The target is a LuxR family transcriptional regulator from an Enterorhabdus species: MLGEIGSQAEAGASTAGSADQLRLQCEAIANTYLLSKREAEVMFFLARGFKSSYVQEKLYVSEGTAKTHIRHIYRKLDVHSQQQLMRLVGTVEL

The starting binder is an antibody Fv: VH: QVHLQQSGAELMKPGASVKISCKATGYSINDFAMEWVKQRPGHGLEWLGEIFIAEGTIHYNEKFKGKATFTTDTSSNTAYMQLSSLTSEDSAVYYCSRISNALKMSYWGQGTSVTVSS VL: DIVMTQATPSIPVTPGESVSISCRSNKSLVKSDGDAYLYWFLQRPGQSPRLLIFRLSRRGSGVPDRFSGSGSGTAFTLRISRVEAADVGIYFCLQDQQLPDTFGAGTKLELK

Predicted starting complex, target first:
């Protein structure tokens, strides 16, 4: 999963390579708001701009299951759109 | 302070339609989902569905699909629910609401009583 | 749909007593990591519902610690210690694990 964003390799730099930073930001959110393992996976897809259909394909879940995970993420984070989710993740300072 | 103000009680005839409003203050409805809940005496609470206004996504409880229709007017910060083809089974108090685990709160309108009489 | 059952419609209490309100589901609401999608609401006479407990055991904002939620699998309990007159009303459980969200029928707490 991280490889899809992590195509921007950066040697020896801070932990702030864009793919590494996004992954760490999502992990911090998942820990703070107590997301389940599956919800954390789904959230990381959403934070990268992927839509429900991609989540369904990659995680082999039904549309109903994907909707449920997204609803749970939204309620746990108090966000109600993917743009709000991406903004929230972007506010995490590591 | 978040507040949800619903429209007043409605006395309706069978077969008519009614539109209930839910005006939000203290936040933009575009930023959060709005949920709708039906309460009949002896039947408890029933979740009618939710609308994610920014995304335009609506999830109806299948039991009420075709009966309830959710719309919004962001310029007035108001959500609406229309009930069509009214029958006595639609006589209830209807709430708009929002649940937030992150804020550890739920917000509810005061309820709108709909009475369908023949 | 997940069916939520509150088998007891009414519980008479005396102020100062402790009481337990039960809720059952026809499917497990507890995930392998211990997360659960179970809520409790109180509706006082003439008022809208108010969140008491979310995610099985977490208290809502401003909810006193004499309210506690617990449970496992398909059986859930709201415990109220030292009941007060302001606690009268109808208590509902709610699940949001799977669409559609479903409520129990409610348990009315009333003073003797």
């Amino acid at each position: 999963m991280l490889g899809e964003i992590g195509s921007q390799a950066e040697a020896g730099a801070s932990t702030a390579g864009s793919a590494d930073q996004l992954r760490l930001q999502c992990e911090a959110i998942a820990n703070t708001y107590l997301l389940s393992k599956r919800e954390a996976e789904v959230m990381f897809f959403l934070a990268r701009g992927f839509k429900s259909s991609y989540v369904q394909e990659k995680l082999y879940v039904s549309e109903g299951t994907a909707k449920t995970h997204i609803r749970h993420i939204y309620r746990k984070l108090d966000v109600h759109s993917q743009q709000q989710l991406m903004r929230l993740v972007g506010t995490v300072e590591l | 302070q978040v507040h949800l103000q619903q429209s007043g009680a409605e006395l309706m005839k069978p077969g008519a339609s009614v539109k209930i409003s839910c005006k939000a203050t203290g936040y933009s409805i575009n930023d959060f989902a709005m949920e709708w809940v039906k309460q009949r005496p002896g039947h408890g609470l029933e979740w009618l569905g939710e609308i994610f206004i920014a995304e335009g996504t609506i999830h109806y409880n299948e039991k009420f699909k075709g009966k309830a229709t959710f719309t919004t007017d962001t310029s007035s910060n108001t959500a609406y629910m229309q009930l069509s083809s009214l029958t006595s089974e639609d006589s209830a108090v209807y709430y708009c609401s929002r649940i937030s685990n992150a804020l550890k709160m739920s917000y509810w309108g005061q309820g709108t009583s709909v009475t369908v009489s023949s | 749909d997940i069916v939520m059952t509150q088998a007891t419609p009414s519980i008479p209490v005396t102020p100062g007593e402790s009481v337990s309100i039960s809720c059952r589901s026809n499917k497990s609401l507890v995930k392998s990591d211990g997360d659960a999608y179970l809520y409790w609401f109180l509706q006082r006479p003439g008022q809208s519902p108010r969140l008491l407990i979310f995610r099985l055991s977490r208290r809502g904002s401003g909810v006193p610690d004499r309210f506690s939620g617990s449970g496992s699998g398909t059986a859930f309990t709201l415990r109220i210690s030292r009941v007060e007159a302001a606690d009268v009303g109808i208590y509902f459980c709610l699940q949001d694990q799977q669409l559609p969200d479903t409520f129990g029928a409610g348990t009315k707490l009333e003073l003797k």

Binder residues carry H: or L: for the heavy or light chain, numbered sequentially along each chain. Anything without a prefix, such as H72 or L34, belongs to the target. All structures and outcomes here are computed predictions, and none has been checked by experiment.

The site is mostly helical and rich in basic residues. K67, R71, R75 and K76 lie among E39, T68, H72 and Y74, followed by a loop carrying D78, H80 and S81, then helical Q82 and Q84. At the start, H:E35, H:E50, L:D96 and L:D101 pair with the two arginines. The heavy chain also covers the loop, while the light chain covers H72 and K76. Each variant is built on the best design so far, which I call the template.

The first variant is H:A102->R, in CDR-H3, where the alanine rests against Y33 and D78. Computed for this change: essentially unaltered binding to the target. The arginine forms a salt bridge with D78 but gives up the Y33 contact, so gain and loss may cancel. The template keeps its alanine.

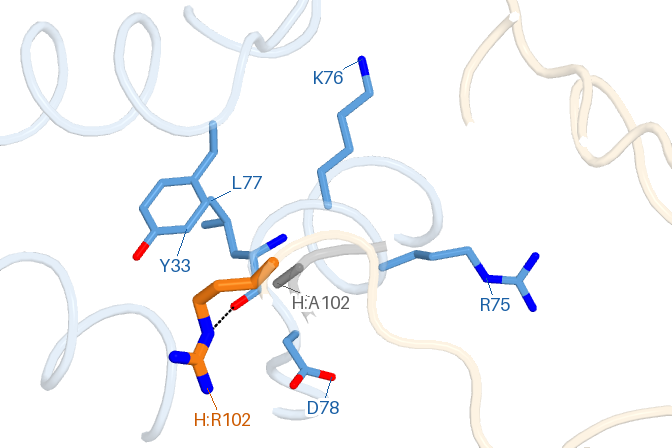
H:A102->R near Y33 and D78, with the old side chain gray, the new one orange and target residues blue. Dashes in these pictures mark polar contacts in a single prediction; the text goes by what most predictions agree on, which may be fewer bonds.

Next is L:Y37->K/L:L99->F/L:D101->S. The CDR-L1 tyrosine hydrogen-bonds to E39 and K76 and lies against H72. In CDR-L3, the leucine leans on R71 and the aspartate pairs with R71 and R75. With these in place, the binder appears in the model to fall far short of the template. No reliable pose emerges. Adding a lysine and removing an acid plausibly suits this basic surface badly, but the three effects cannot be separated.

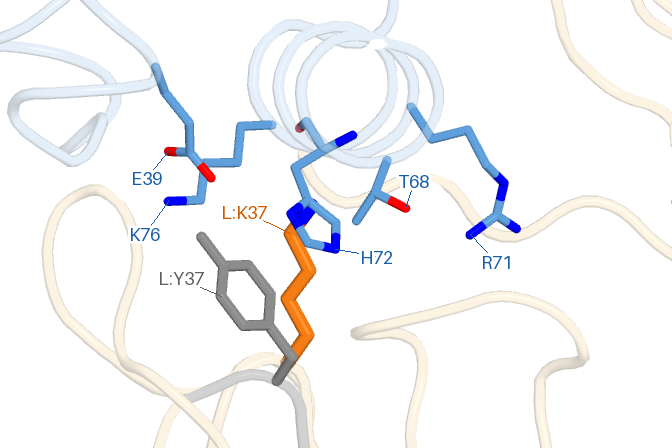
L:Y37->K near E39, H72 and K76, with the variant laid onto the template's pose.

H:H59->Q replaces a CDR-H2 histidine that sits against K67. Following this change, the binder is predicted to bind less tightly. Its placement is uncertain, so I can only suggest that the flat ring supports the lysine's aliphatic stem better than a flexible amide does.

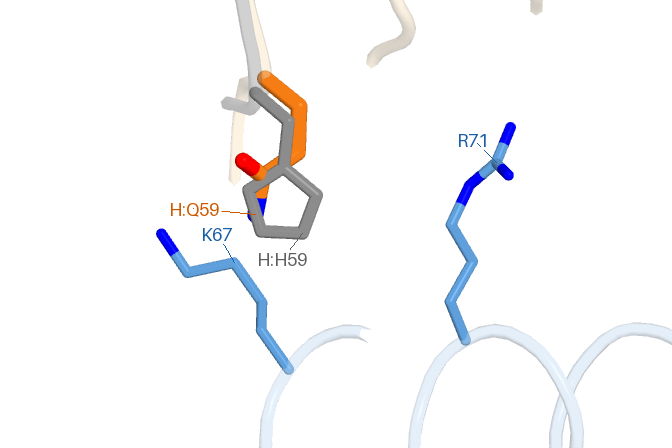
H:H59->Q beside K67 and R71.

L:R58->Y alters a CDR-L2 arginine that only grazes L34. Computed for the tyrosine: weaker binding. The model does not settle on a binding geometry, and so faint an original contact does not explain the loss.

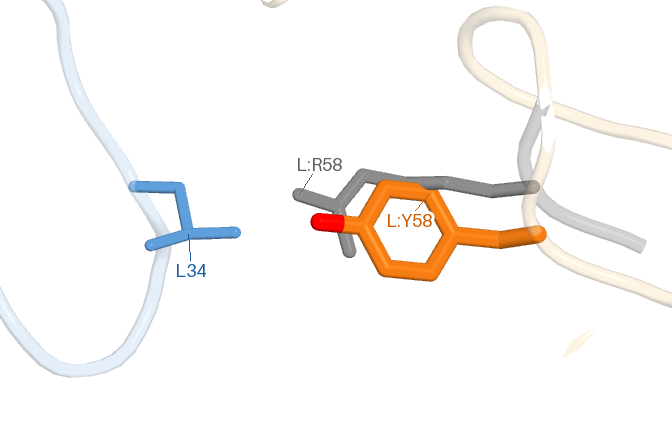
L:R58->Y beside target residue L34.

L:L99->S puts a small polar residue in place of the leucine that rests on R71. With serine there, the binder is predicted to underperform the template by a wide margin. There is no dependable structure to inspect. An arginine has a hydrocarbon stretch as well as a charged tip, and serine is probably too small to cover it.

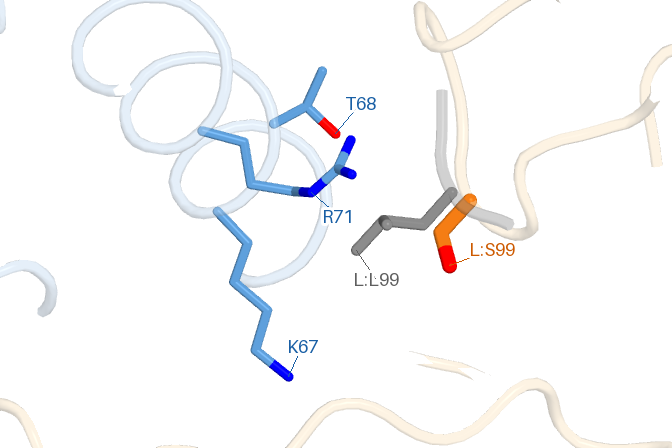
L:L99->S near K67, T68 and R71, overlaid on the template's pose.

L:D101->K reverses the charge of the aspartate that bridges R71 and R75. Following the swap, the binder is expected to bind far less tightly. The pose is unresolved, but the likely cause is electrostatic: two attractions give way to a positive charge facing two arginines.

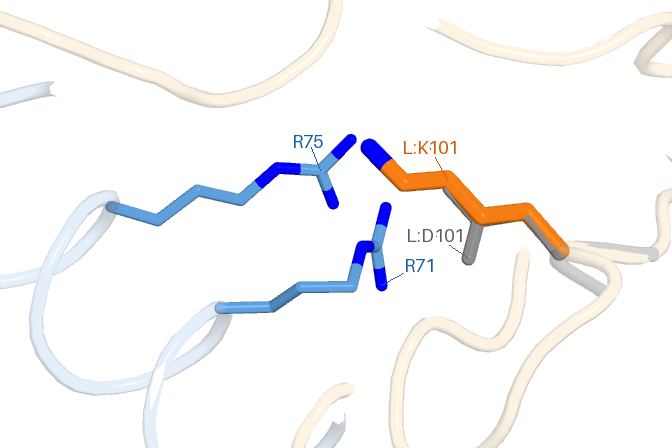
L:D101->K with R71 and R75, overlaid on the template's pose.

H:E35->R/H:A54->N/L:K31->Y spans three loops. The CDR-H1 glutamate pairs with R75, the CDR-H2 alanine brushes S81, and the CDR-L1 lysine has no consistent partner. Computed for the trio: much weaker binding. No trustworthy pose results. Repulsion between the new arginine and R75 is the natural suspect, though the other two changes may contribute.

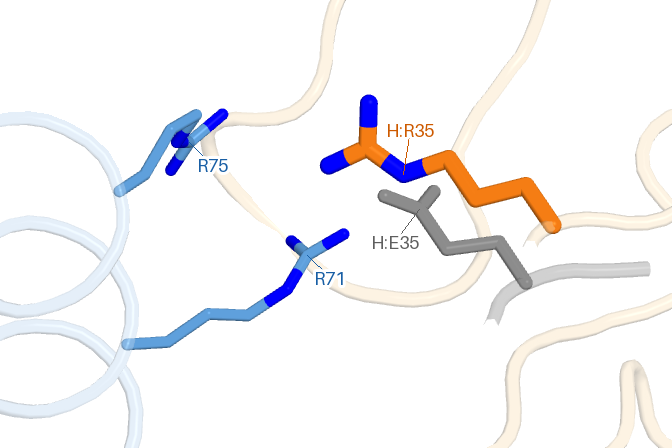
H:E35->R with R71 and R75.

L:Y37->W/L:D96->E/L:Q97->E is again made on the starting design. The tyrosine contacts E39, H72 and K76. Both CDR-L3 residues hydrogen-bond to H72 through their backbones, and the aspartate also pairs with R75. With these changes in place, the binder is predicted to outbind the template, and all three are carried forward.

The tryptophan hydrogen-bonds to H72 and lies across H72, R75 and K76. L:E96 reaches both R71 and R75, while L:E97 only skims T68 and H72. The tyrosine's hydrogen bonds are gone, as are those from L:R55 to the Y33 and L34 backbone, and H:F32 leaves D78. A broader ring and a longer acid plausibly outweigh these losses, but the credit belongs to the set.

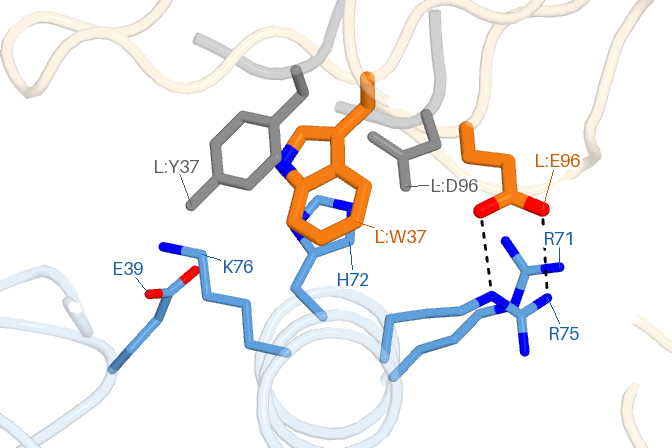
L:Y37->W/L:D96->E among E39, R71, H72, R75 and K76.

H:E35->P changes the glutamate that pairs with R75, this time alone. Following it, the binder is predicted to bind far less tightly than the new template. Proline makes no lasting target contact. Although H:N101 now rests on R75, the H:D31 bond to Q84 disappears, along with the packing of H:E50 against R71 and H:H59 against K67. Both replacements tried here remove the acid, which may be the common problem, and proline could also distort the backbone.

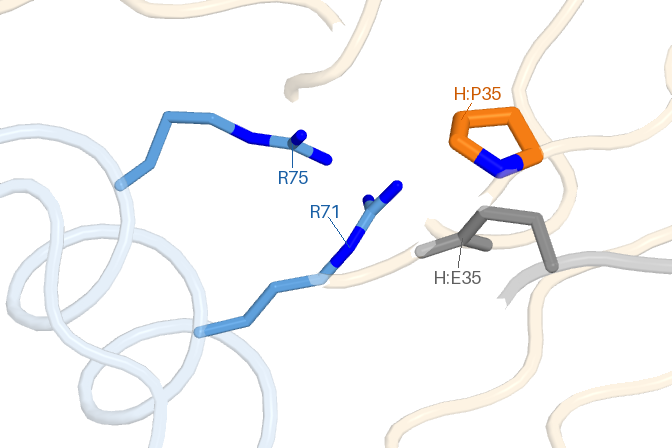
H:E35->P with R71 and R75.

In H:A54->S/L:R55->Y/L:E97->M, the alanine and glutamate have only glancing contacts, with S81 and with T68 and H72 respectively. The CDR-L2 arginine lies against K76 despite their like charges. Computed for this combination: much weaker binding. The tyrosine meets L34 and K76, and the other two remain marginal. The heavy chain gains contacts with D78 and H80 but loses the H:D31 bond to Q84. Relieving a charge clash sounds helpful, and these contacts do not readily explain so large a drop.

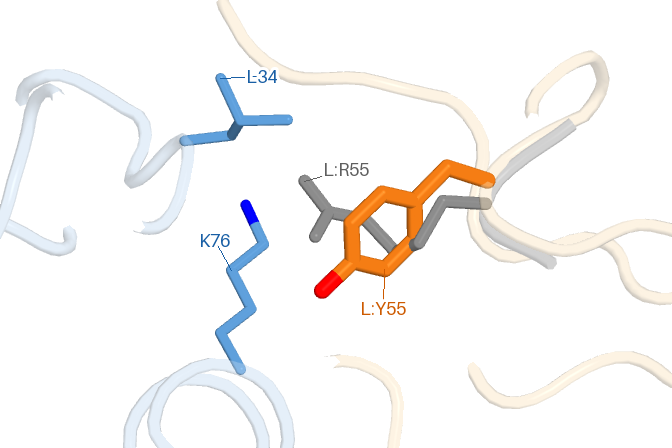
L:R55->Y near L34 and K76, with the template laid onto the variant's pose.

H:A33->S/H:E50->M/L:Y39->N involves a CDR-H1 alanine whose backbone bonds to H80, a CDR-H2 glutamate now paired with both R71 and R75, and a CDR-L1 tyrosine without a regular target contact. With these in place, the modelled binder appears to trail the template badly. Serine keeps the backbone bond, and methionine still lies along R71 but cannot form salt bridges. The missing charge is the likeliest cause, though replacing the tyrosine could also disturb the Fv itself.

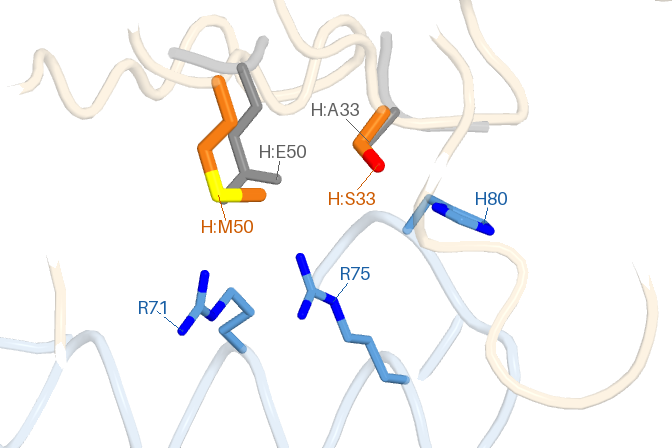
H:E50->M/H:A33->S with R71, R75 and H80.

H:E50->A removes that same arginine-pairing glutamate by itself. Following this change, the binder is expected to hold the target far less tightly. It cannot be placed with confidence. Together with the methionine variant, this suggests that the position needs its carboxylate and that bulk is no substitute.

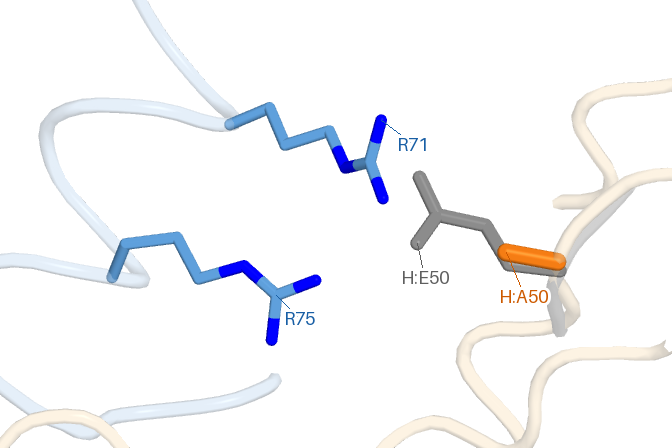
H:E50->A with R71 and R75.

L:W37->Q replaces the ring that spans H72, R75 and K76. Computed for glutamine: weaker binding. It keeps only the packing against H72. Some contacts with D78 and Y33 return elsewhere, but H:F52 leaves Y74, H:H59 leaves K67, and L:E96 loses its bridge to R71. A broad aromatic face seems to matter here, perhaps also by setting how the whole Fv sits.

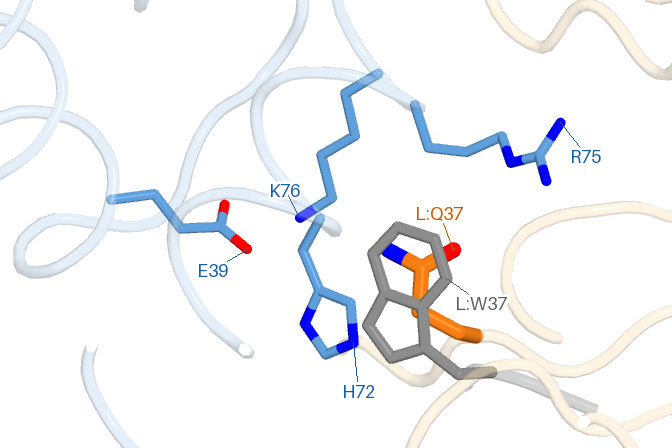
L:W37->Q among E39, H72, R75 and K76.

H:S100->N enlarges a CDR-H3 serine that hydrogen-bonds to D78. With asparagine in place, the binder appears to roughly match the template in predicted binding. The new side chain only brushes D78, which suggests that this hydrogen bond contributes little. The serine stays.

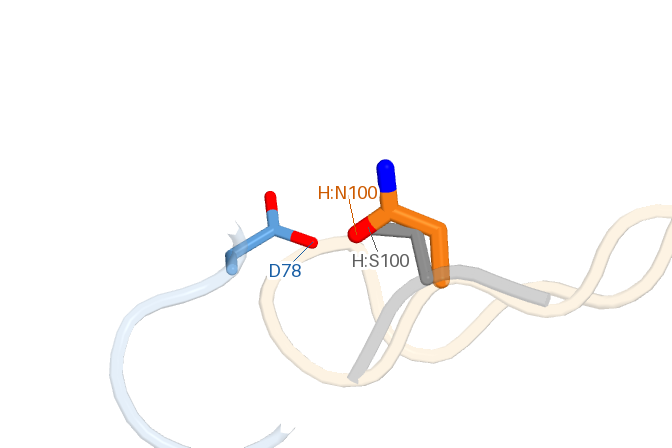
H:S100->N beside D78.

H:F32->Y adds a hydroxyl to the CDR-H1 ring that sits against H80. Following this change, the binder is predicted to bind more tightly, and it becomes the template. Tyrosine keeps the same H80 contact and shows no new hydrogen bond to the target, so the contacts leave the gain unexplained. A more polar ring edge may simply suit these surroundings.

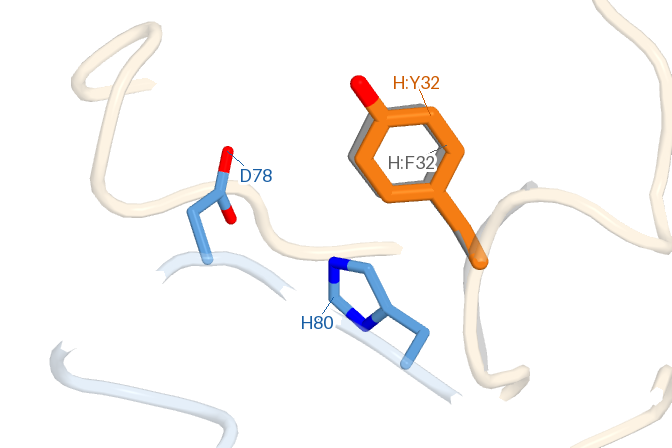
H:F32->Y near D78 and H80.

Next door, H:D31->L replaces an aspartate whose backbone hydrogen-bonds to Q84. Computed for leucine: much weaker binding. The Q84 bond survives, but the one from the H:A33 backbone to H80 is lost. Leucine may shift CDR-H1, and it also removes a negative charge near a basic site. A residue that binds through its backbone is evidently not always free to vary.

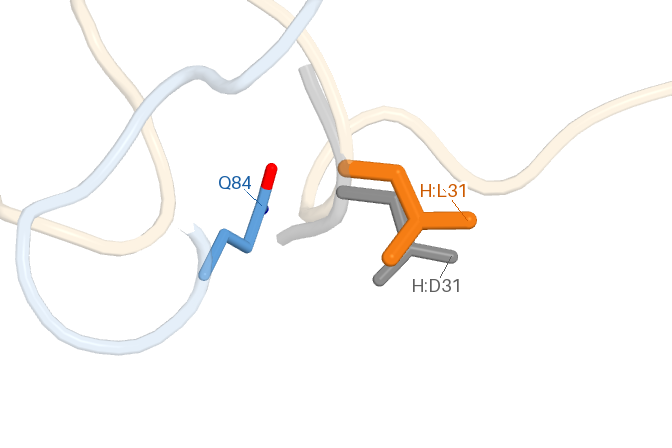
H:D31->L beside Q84.

H:N30->E/H:D31->L/H:E55->D combines that leucine with two other changes. H:N30 grazes Q84, while H:E55 in CDR-H2 lies against Y74 and S81 and hydrogen-bonds to Y74 and the Q82 backbone. With all three in place, the binder is predicted to fall far below the template. Each new residue makes only faint contact. Aspartate is probably too short to make the glutamate's bonds, but the leucine is costly even alone, so its companions' share is unclear.

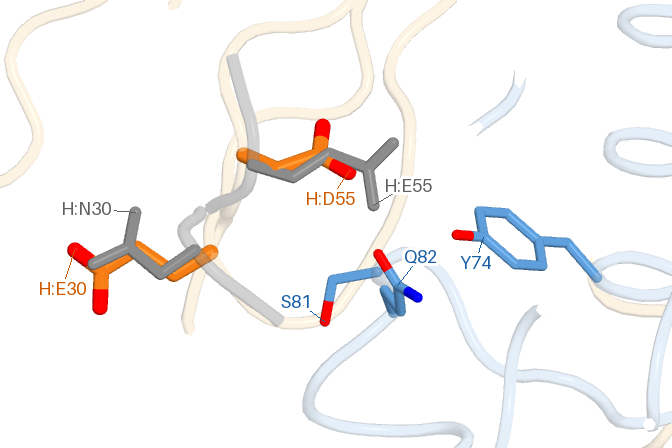
H:E55->D/H:N30->E with Y74, S81 and Q82.

H:A102->R comes up again on the present template, where the alanine touches D78 alone. Following the change, this binder is predicted to bind more tightly, and the arginine is kept. It lies against D78, forms a salt bridge with it and adds a hydrogen bond from its own backbone. That extra bond, and having no Y33 contact to surrender, may explain why a previously neutral change now helps.

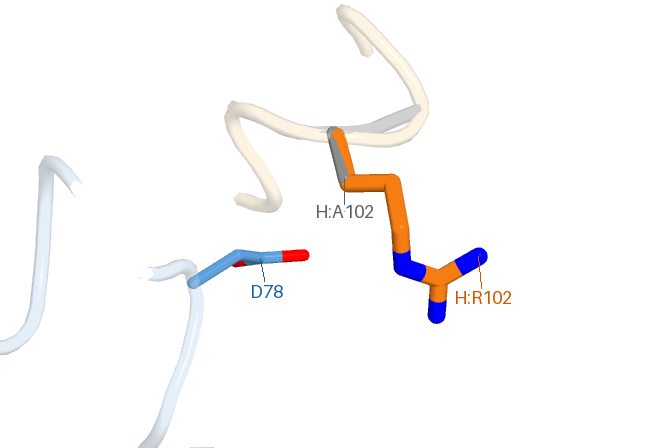
H:A102->R beside D78.

The best design overall carries H:F32->Y/H:A102->R/L:Y37->W/L:D96->E/L:Q97->E. It is predicted to bind far better than the start, and its interface is modelled with confidence.

Its sequence is: VH: QVHLQQSGAELMKPGASVKISCKATGYSINDYAMEWVKQRPGHGLEWLGEIFIAEGTIHYNEKFKGKATFTTDTSSNTAYMQLSSLTSEDSAVYYCSRISNRLKMSYWGQGTSVTVSS VL: DIVMTQATPSIPVTPGESVSISCRSNKSLVKSDGDAWLYWFLQRPGQSPRLLIFRLSRRGSGVPDRFSGSGSGTAFTLRISRVEAADVGIYFCLQEEQLPDTFGAGTKLELK

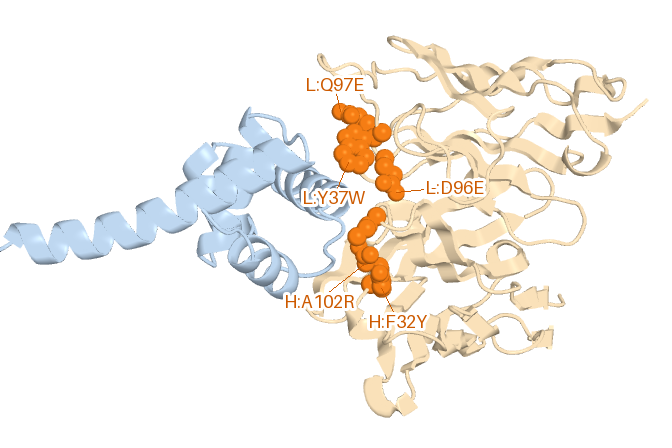
The final complex, with the target pale blue, the binder pale orange and side chains that differ from the start as orange spheres.

What the predictions favor above all is a cluster of acids around R71 and R75, supplied by H:E35, H:E50, L:E96 and L:D101. Around it they favor side chains large enough to cover the target's basic residues: a broad aromatic at L:37, leucine at L:99 and histidine at H:59. Toward the target's loop, the preferred arrangement has H:Y32 and H:F52 against H80, H:E55 reaching Y74 and Q82, and the CDR-H1 backbone bonded to H80 and Q84. Added positive charge is favored at H:102, where it meets D78, though only in the improved background.

The predictions argue against neutralizing or reversing the acids in the cluster, swapping the covering residues for smaller or more flexible polar ones, and putting leucine at H:31.